Shaping a nanobody against a RIO1 family kinase

A protein surface that mixes greasy side chains with charged groups and exposed backbone sets a binder two tasks: covering the nonpolar parts closely, and finding partners for any polar atoms that it shuts off from water. The site here, formed by helices and loops of a RIO1 family regulatory kinase/ATPase from Actinomycetes, posed both to a nanobody.

Target sequence: MVGGRPRPLPRADRRRRDPHGVRRTSDGALHVAAPRLARARPDAELLASWWDQVRDAMAVMARLGYAHGDLSPYNVLADDDRLVIIDLPQVVDLVANPLGTELLLRDCRTMAAWFAARGLDTDADELFATLLAQAW

Starting nanobody: QVQLVESGGGLVQPGGRLRLSCAASGFDFDLFAMQWYRQSPGTERELVAAIYPYLGITDYGDSVKGRFTISRDNAKTTVYLEMNSLKPEDTATYYCSAKLRGDQYWGRGTQVTVSS

The predicted pose of the binder on its target:
């Protein structure tokens, strides 16, 4: 059952090309699941805001000692101007799992590359170093 | 219980070098980030270098990059700071720190003085 707030949803709605359909969250009749980041086409200002939000979300997880471990634009919902990371039950413990650091680096590179391909100046290694400092 | 014991500090001339050591005991060394901090009188304690478990990832303060090298020996539960090209502004008390998930432990510090 899908509530009013963003929740992880396995389905993808291929018919979500309505430019106005994602702006309303009311009684459910006019709303579809938020599109995936991978399919979004933000303008430059929104793109920069989304990069900040991705880094902030990763930082929250890192401060708790976790990485997503398989983060990609397909695991992020674009709910209007806000991003929501999904598939969190599979997070990786950065301290206890010897592969965790490598998976965090991969998460950083995957996300930085998506934003860089769209014109944002990103630095995956700088992000990785910042997140490691927060995880310990 | 937890002990961090620094050694290797001293008086050295500008351009000189020193190697600090920090012997650790009482905790699972392999899981902790190990760090060196320093503090001069009248200033806040600042991070000099950090070394993380896994992958050998290190980080350095801007003022010491290229001159200082942090390393760890998990078998000896010891962390090191190689300090080259020392400057008078490197004069400080240097503290070893071990950090893991809200637990942070400190050594008593060792004095490094760079003066002609």
């Amino acid at each position: 059952m899908v509530g009013g707030r963003p929740r992880p949803l396995p389905r993808a709605d291929r018919r979500r090309r309505d430019p106005h359909g994602v702006r309303r969250t009311s009684d459910g009749a006019l709303h579809v699941a938020a599109p995936r980041l991978a399919r979004a086409r933000p303008d430059a200002e929104l793109l920069a805001s989304w990069w900040d939000q991705v880094r902030d979300a990763m930082a929250v997880m890192a401060r708790l000692g976790y990485a997503h471990g398989d983060l990609s634009p397909y695991n992020v919902l674009a709910d209007d101007d806000r991003l929501v990371i999904i598939d969190l039950p599979q997070v990786v413990d950065l301290v206890a799992n010897p592969l965790g650091t490598e998976l965090l680096l991969r998460d950083c590179r995957t996300m930085a590359a998506w934003f860089a391909a769209r014109g944002l100046d990103t630095d995956a290694d700088e992000l990785f170093a910042t997140l490691l400092a927060q995880a310990w | 219980q937890v002990q961090l014991v620094e050694s290797g500090g001293g008086l050295v001339q500008p351009g000189g070098r020193l190697r600090l050591s920090c012997a650790a005991s009482g905790f699972d060394f392999d899981l902790f980030a190990m760090q060196w901090y320093r503090q001069s009188p009248g200033t806040e304690r600042e991070l000099v270098a950090a070394i993380y478990p896994y992958l050998g990832i290190t980080d350095y303060g801007d003022s010491v990059k290229g001159r200082f090298t942090i390393s760890r020996d998990n078998a000896k539960t010891t962390v090191y700071l190689e300090m080259n090209s020392l400057k008078p502004e490197d004069t400080a008390t240097y503290y070893c720190s071990a950090k893991l998930r809200g637990d942070q432990y400190w050594g008593r510090g060792t004095q490094v003085t760079v003066s002609s």

All structures were computed, and each outcome came from assessing a modelled interface rather than from measurement. Residues are numbered sequentially along each chain, not by an antibody scheme. Each design was built on the best design so far and compared with it.

1. Y52P replaced the nanobody's Tyr52, a CDR2 residue that lay against the target's Leu132, Ala133 and Trp136. The predicted effect was negative, and tyrosine stayed. No reliable binding arrangement emerged, but proline probably could not cover the nonpolar patch as the aromatic ring had.

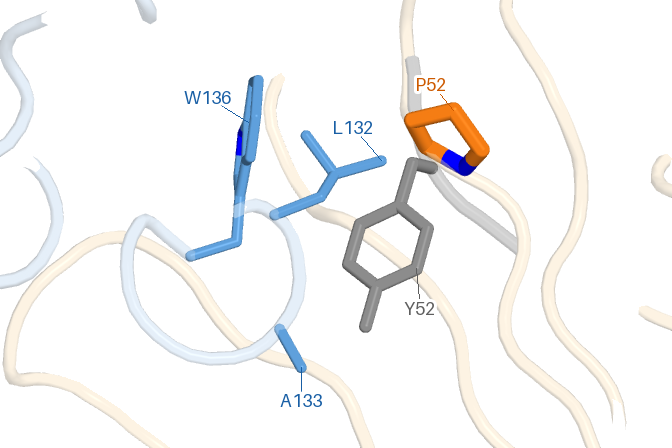
Y52P beside target Leu132, Ala133 and Trp136, with the old side chain in gray, the new one in orange and target residues in blue. Only one of the repeated predictions is pictured each time, with dashes for its possible hydrogen bonds; the text counts only contacts that most of the models share.

2. L31Y+F32P+L100F+R101N altered two loops. In CDR1, Leu31 made a backbone hydrogen bond to the target's Trp136, which Phe32 only grazed. In CDR3, Leu100 and Arg101 touched target Val95, and Arg101 formed a salt bridge with target Asp93. The design was predicted to bind worse and was dropped. Its placement on the target was uncertain, and no single mutation could be blamed.

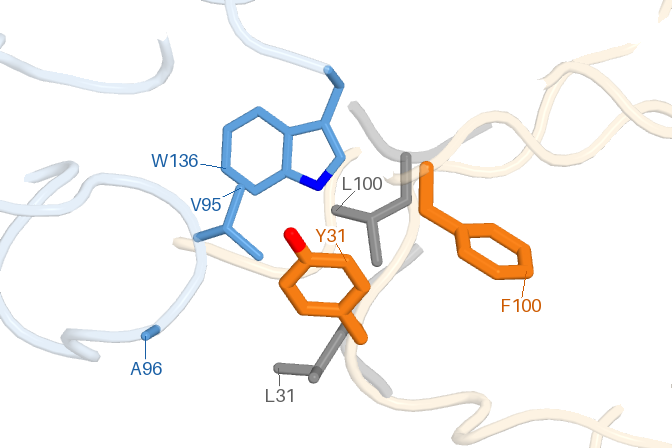
L31Y and L100F overlaid on the earlier design's pose, with target Val95, Ala96 and Trp136.

3. A33L enlarged a CDR1 side chain that touched the target's Trp136. Predicted binding improved greatly, making this the best design so far. Leu33 met the same tryptophan, while the nanobody's Tyr54 gained packing against target Val95 and its Lys99 lost a hydrogen bond to the Trp136 backbone. Leucine probably filled space beside the broad indole ring that alanine's methyl group could not reach.

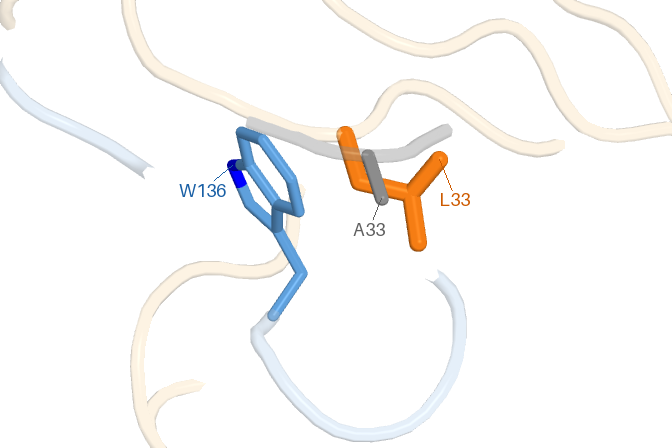
A33L next to target Trp136.

4. L55S, made with Leu33 in place, changed a CDR2 leucine that rested on the target's helical Thr101 and Glu102. The predicted effect was strongly negative, so leucine stayed. Ser55 reached only Thr101, and neighboring Tyr54 lost its packing against target Val95 and Trp136. This suggested that leucine both covered the helix and helped position its own loop.

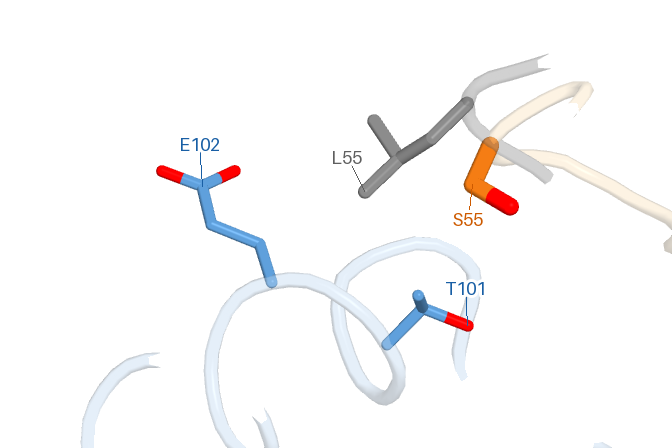
L55S with target Thr101 and Glu102.

5. Y52R+P53V+Y54T+L55Y rewrote a stretch of CDR2. Tyr52, Pro53 and Tyr54 all touched the target's Trp136, Tyr54 also hydrogen-bonded to the backbone of target Val95, and Leu55 met target Thr101 and Glu102. This design was predicted to bind far worse and was discarded. It yielded no dependable complex, perhaps because so many of the rings around the tryptophan had gone at once.

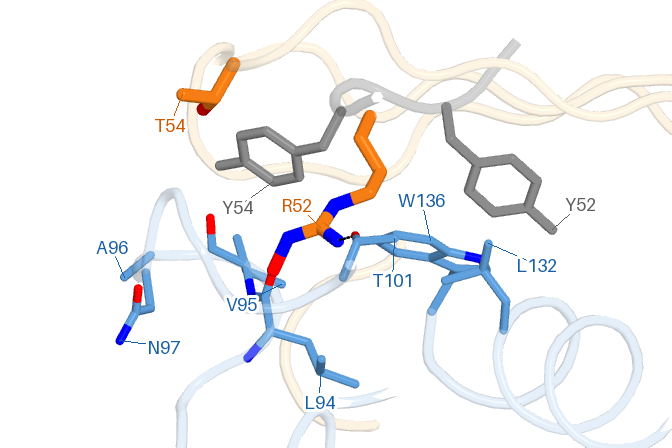
Y52R and Y54T among target residues including Val95, Thr101, Leu132 and Trp136.

6. R101G removed the CDR3 side chain that paired with the target's Asp93 and leaned on its Val95. Predicted binding fell sharply, and arginine was kept. The nanobody could not be placed with confidence. Glycine offers neither charge nor a side chain for packing, and it may also have loosened the loop.

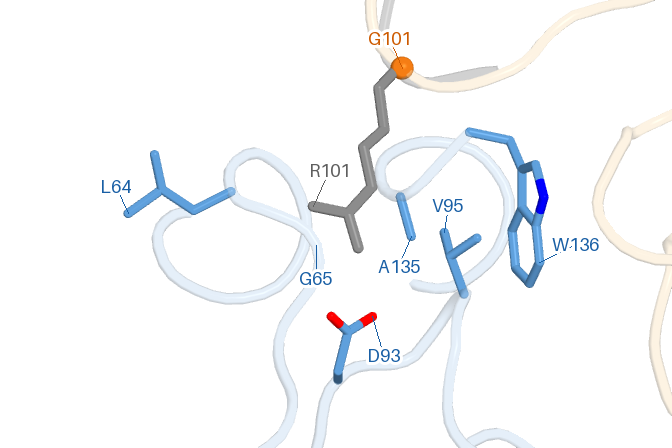
R101G overlaid on the earlier design's pose, near target Asp93, Val95 and Trp136.

7. F32I+Y52L+L55Q+K99F spanned all three binding loops. Tyr52 and Lys99 pressed on the target's Trp136, Phe32 brushed it, and Leu55 sat against target Thr101 and Glu102. The predicted effect was large and negative, and none of the mutations was retained. With no trustworthy model of the complex, contacts could not explain the loss.

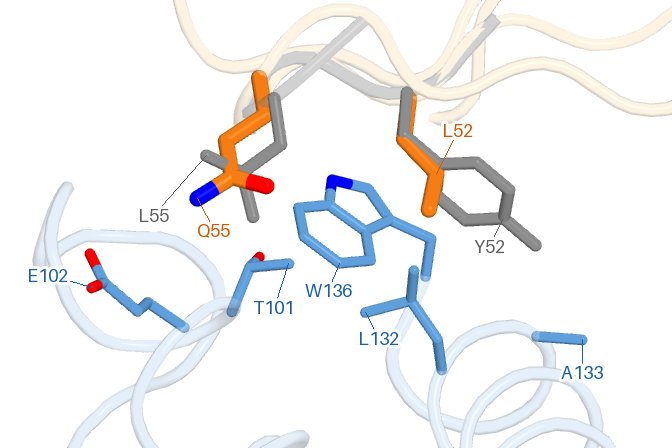
Y52L and L55Q overlaid on the earlier design's pose, with target Thr101, Glu102, Leu132, Ala133 and Trp136.

8. R101Y put an aromatic ring in place of the arginine that contacted the target's Asp93 and Val95. The design was predicted to bind far worse, so arginine again stayed. Tyr101 still packed against Val95 but made no salt bridge. Together with the glycine result, this suggested that arginine's charge or reach mattered in this version of CDR3, and that bulk alone was insufficient.

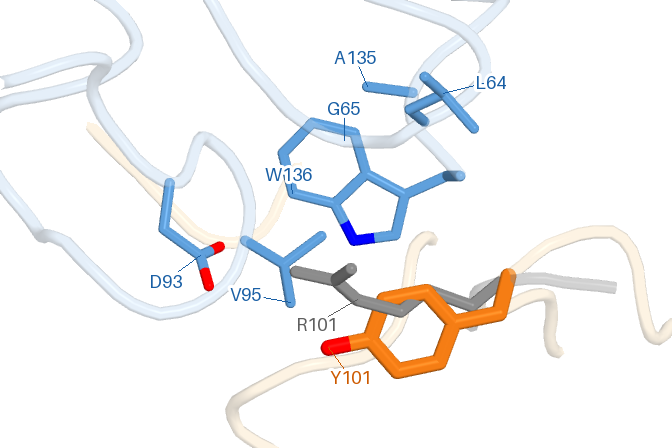
R101Y near target Leu64, Asp93, Val95 and Trp136.

9. L31M+L33V+L55N+K99V changed Leu31, Leu33 and Lys99, all in contact with the target's Trp136, along with Leu55 on the target's Thr101 and Glu102. Binding was predicted to be much weaker, and the design was set aside. No clear bound position was found. Shorter side chains may have left gaps around the tryptophan, although the change at position 55 could also have been responsible.

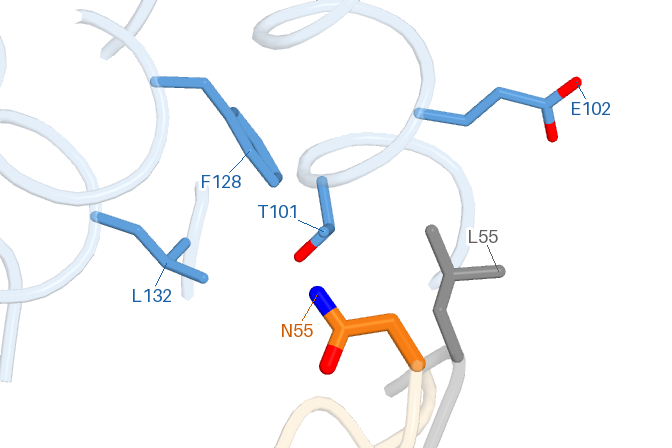
L55N overlaid on the earlier design's pose, with target Thr101, Glu102, Phe128 and Leu132.

10. D30E+L55I+L100I+Q104E exchanged residues for close relatives. Asp30 and Gln104 had no stable contact with the target, whereas Leu55 touched its Thr101 and Glu102, and Leu100 its Val95. The predicted effect was strongly negative, and the mutations were dropped. The modelled complex was too uncertain to interpret, though isoleucine branches nearer the backbone than leucine and may have fitted poorly at either position.

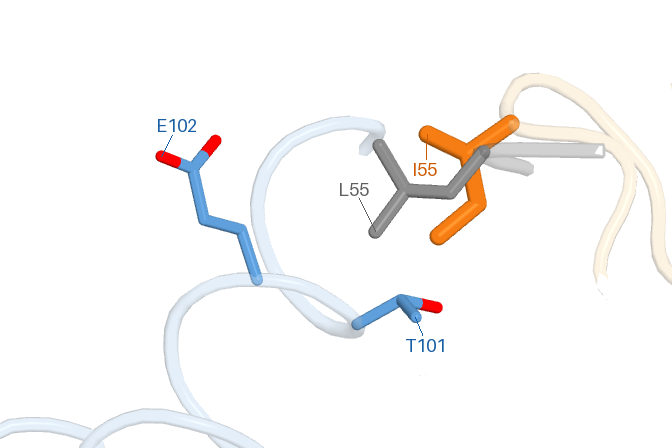
L55I overlaid on the earlier design's pose, with target Thr101 and Glu102.

11. L55I alone changed the shape, but not the size, of the side chain against the target's Thr101 and Glu102. The design was predicted to bind far worse, and leucine remained. Ile55 kept only Glu102, and the nanobody's Tyr54 lost its packing on target Trp136, as it had with serine at position 55. Being nonpolar was apparently not enough: leucine's shape seemed to span both helix residues while supporting its neighbor.

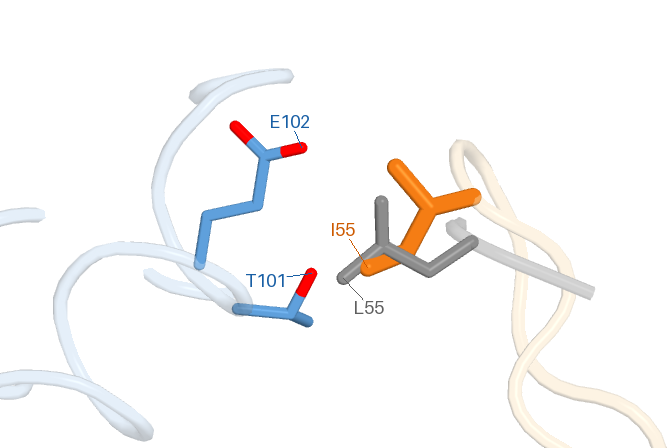
L55I beside target Thr101 and Glu102.

12. G102E added an acidic side chain at a CDR3 position that had no lasting contact with the target. The predicted effect was positive, and the mutation joined A33L in the best design so far. The new glutamate made no steady contact either, but its neighbors' contacts shifted. Lys99 regained its hydrogen bond to the backbone of target Trp136, and Leu100 gained packing on that residue, while Arg101 lost its hold on target Asp93 and Val95. The benefit was probably indirect, through a reshaped loop that no longer depended on the salt bridge.

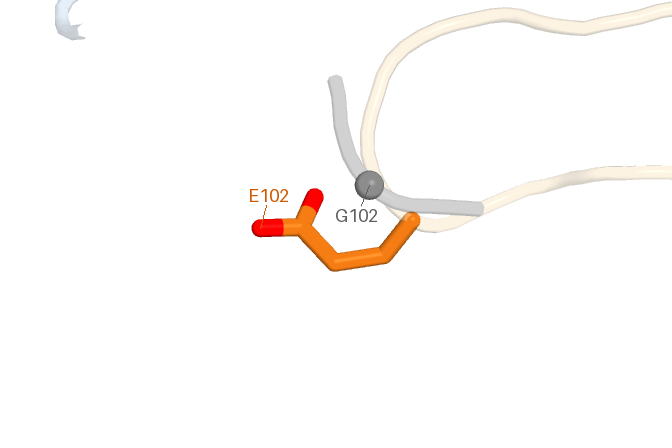
G102E, with no target residue close enough to be drawn.

13. L33I+Y52M+L100D+R101N replaced Leu33, Tyr52 and Leu100, which all packed around the target's Trp136, and Arg101, which by now only skimmed target Leu64, Gly65, Ala135 and Trp136. A large drop in predicted binding left the best design so far unchanged. No convincing complex was obtained. Aspartate beside the target's nonpolar Val95 and Trp136 was one plausible cost, but its effect was not isolated.

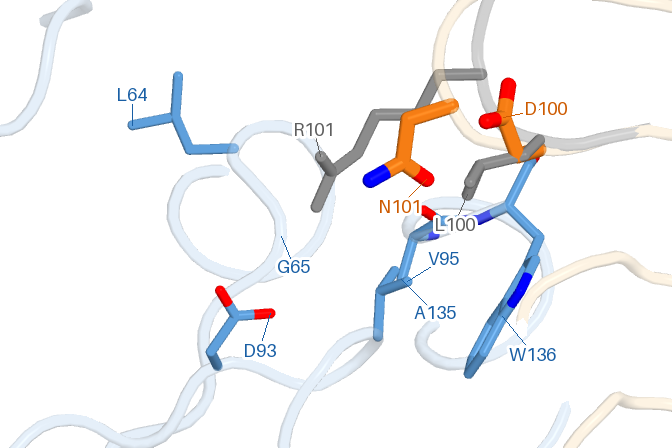
R101N and L100D overlaid on the earlier design's pose, near target Asp93, Val95 and Trp136.

14. D28T+D30S+Y54H+I57H changed two CDR1 aspartates that lacked stable target contacts, plus two CDR2 residues. Tyr54 hydrogen-bonded to the target's Val95 backbone and at this stage touched its Pro98, Thr101 and Trp136, while Ile57 lay on its Phe128 and Leu132. The design was predicted to bind better, and all four mutations were carried forward. Both histidines preserved the earlier contacts, and His54 added a hydrogen bond to the backbone of target Leu94. Its compact ring, with two nitrogens, may have suited that loop, but the other mutations, including the removal of negative charge, could have contributed.

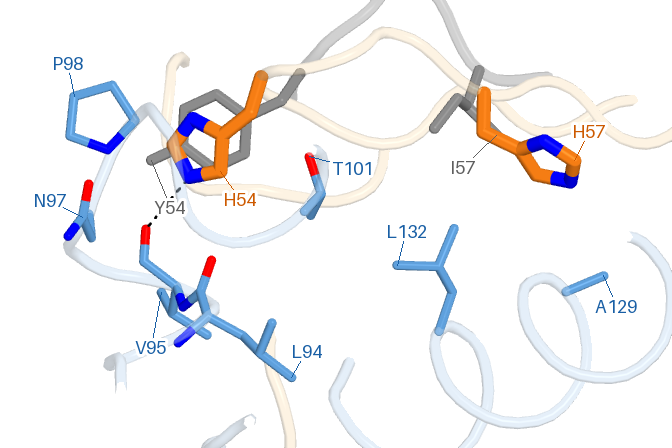
Y54H and I57H among target residues including Leu94, Val95, Pro98, Thr101 and Leu132.

15. Y52T replaced the tyrosine that now packed against the target's Leu132 and Trp136 and hydrogen-bonded to its Ala133 backbone. The predicted effect was strongly negative, so tyrosine was retained. The bound arrangement was uncertain. Threonine has a hydroxyl group, but like proline it probably lacked the reach and flat surface needed here.

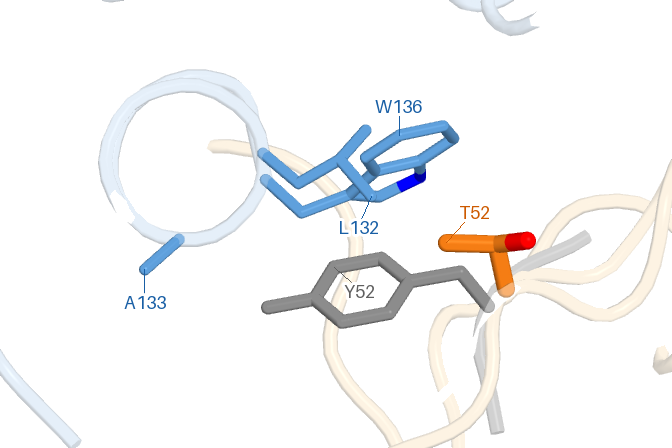
Y52T beside target Leu132, Ala133 and Trp136.

The best design overall was design 14, carrying D28T+D30S+A33L+Y54H+I57H+G102E. It was predicted to bind far better than the starting nanobody, and its interface was modelled with confidence.

Final nanobody: QVQLVESGGGLVQPGGRLRLSCAASGFTFSLFLMQWYRQSPGTERELVAAIYPHLGHTDYGDSVKGRFTISRDNAKTTVYLEMNSLKPEDTATYYCSAKLREDQYWGRGTQVTVSS

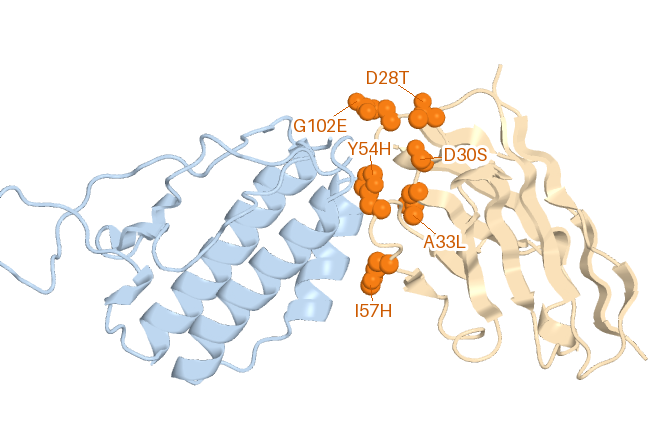
The final complex, with the target in pale blue, the nanobody in pale orange and side chains that differ from the start as orange spheres.

The predictions favored a binder that surrounded the target's Trp136 with nonpolar side chains and rings, supplied by Leu33, Tyr52, Pro53, His54 and Leu100, with hydrogen bonds from Lys99 and the Leu31 backbone. Single mutations gave the clearest preferences: leucine over alanine at binder position 33, tyrosine over proline or threonine at 52, and leucine over serine or isoleucine at 55. Histidine fitted at 54, against the target's loop backbone, and at 57, against its Phe128 and Leu132, though both were tested only as part of a group.

In CDR3, the predictions favored glutamate over glycine at 102 and the retention of arginine at 101, which ended up hydrogen-bonded to the backbone of target Arg63 rather than paired with Asp93. They argued against removing the aromatic ring at 52, assuming that leucine and isoleucine are interchangeable, and replacing several of the residues around the tryptophan at once.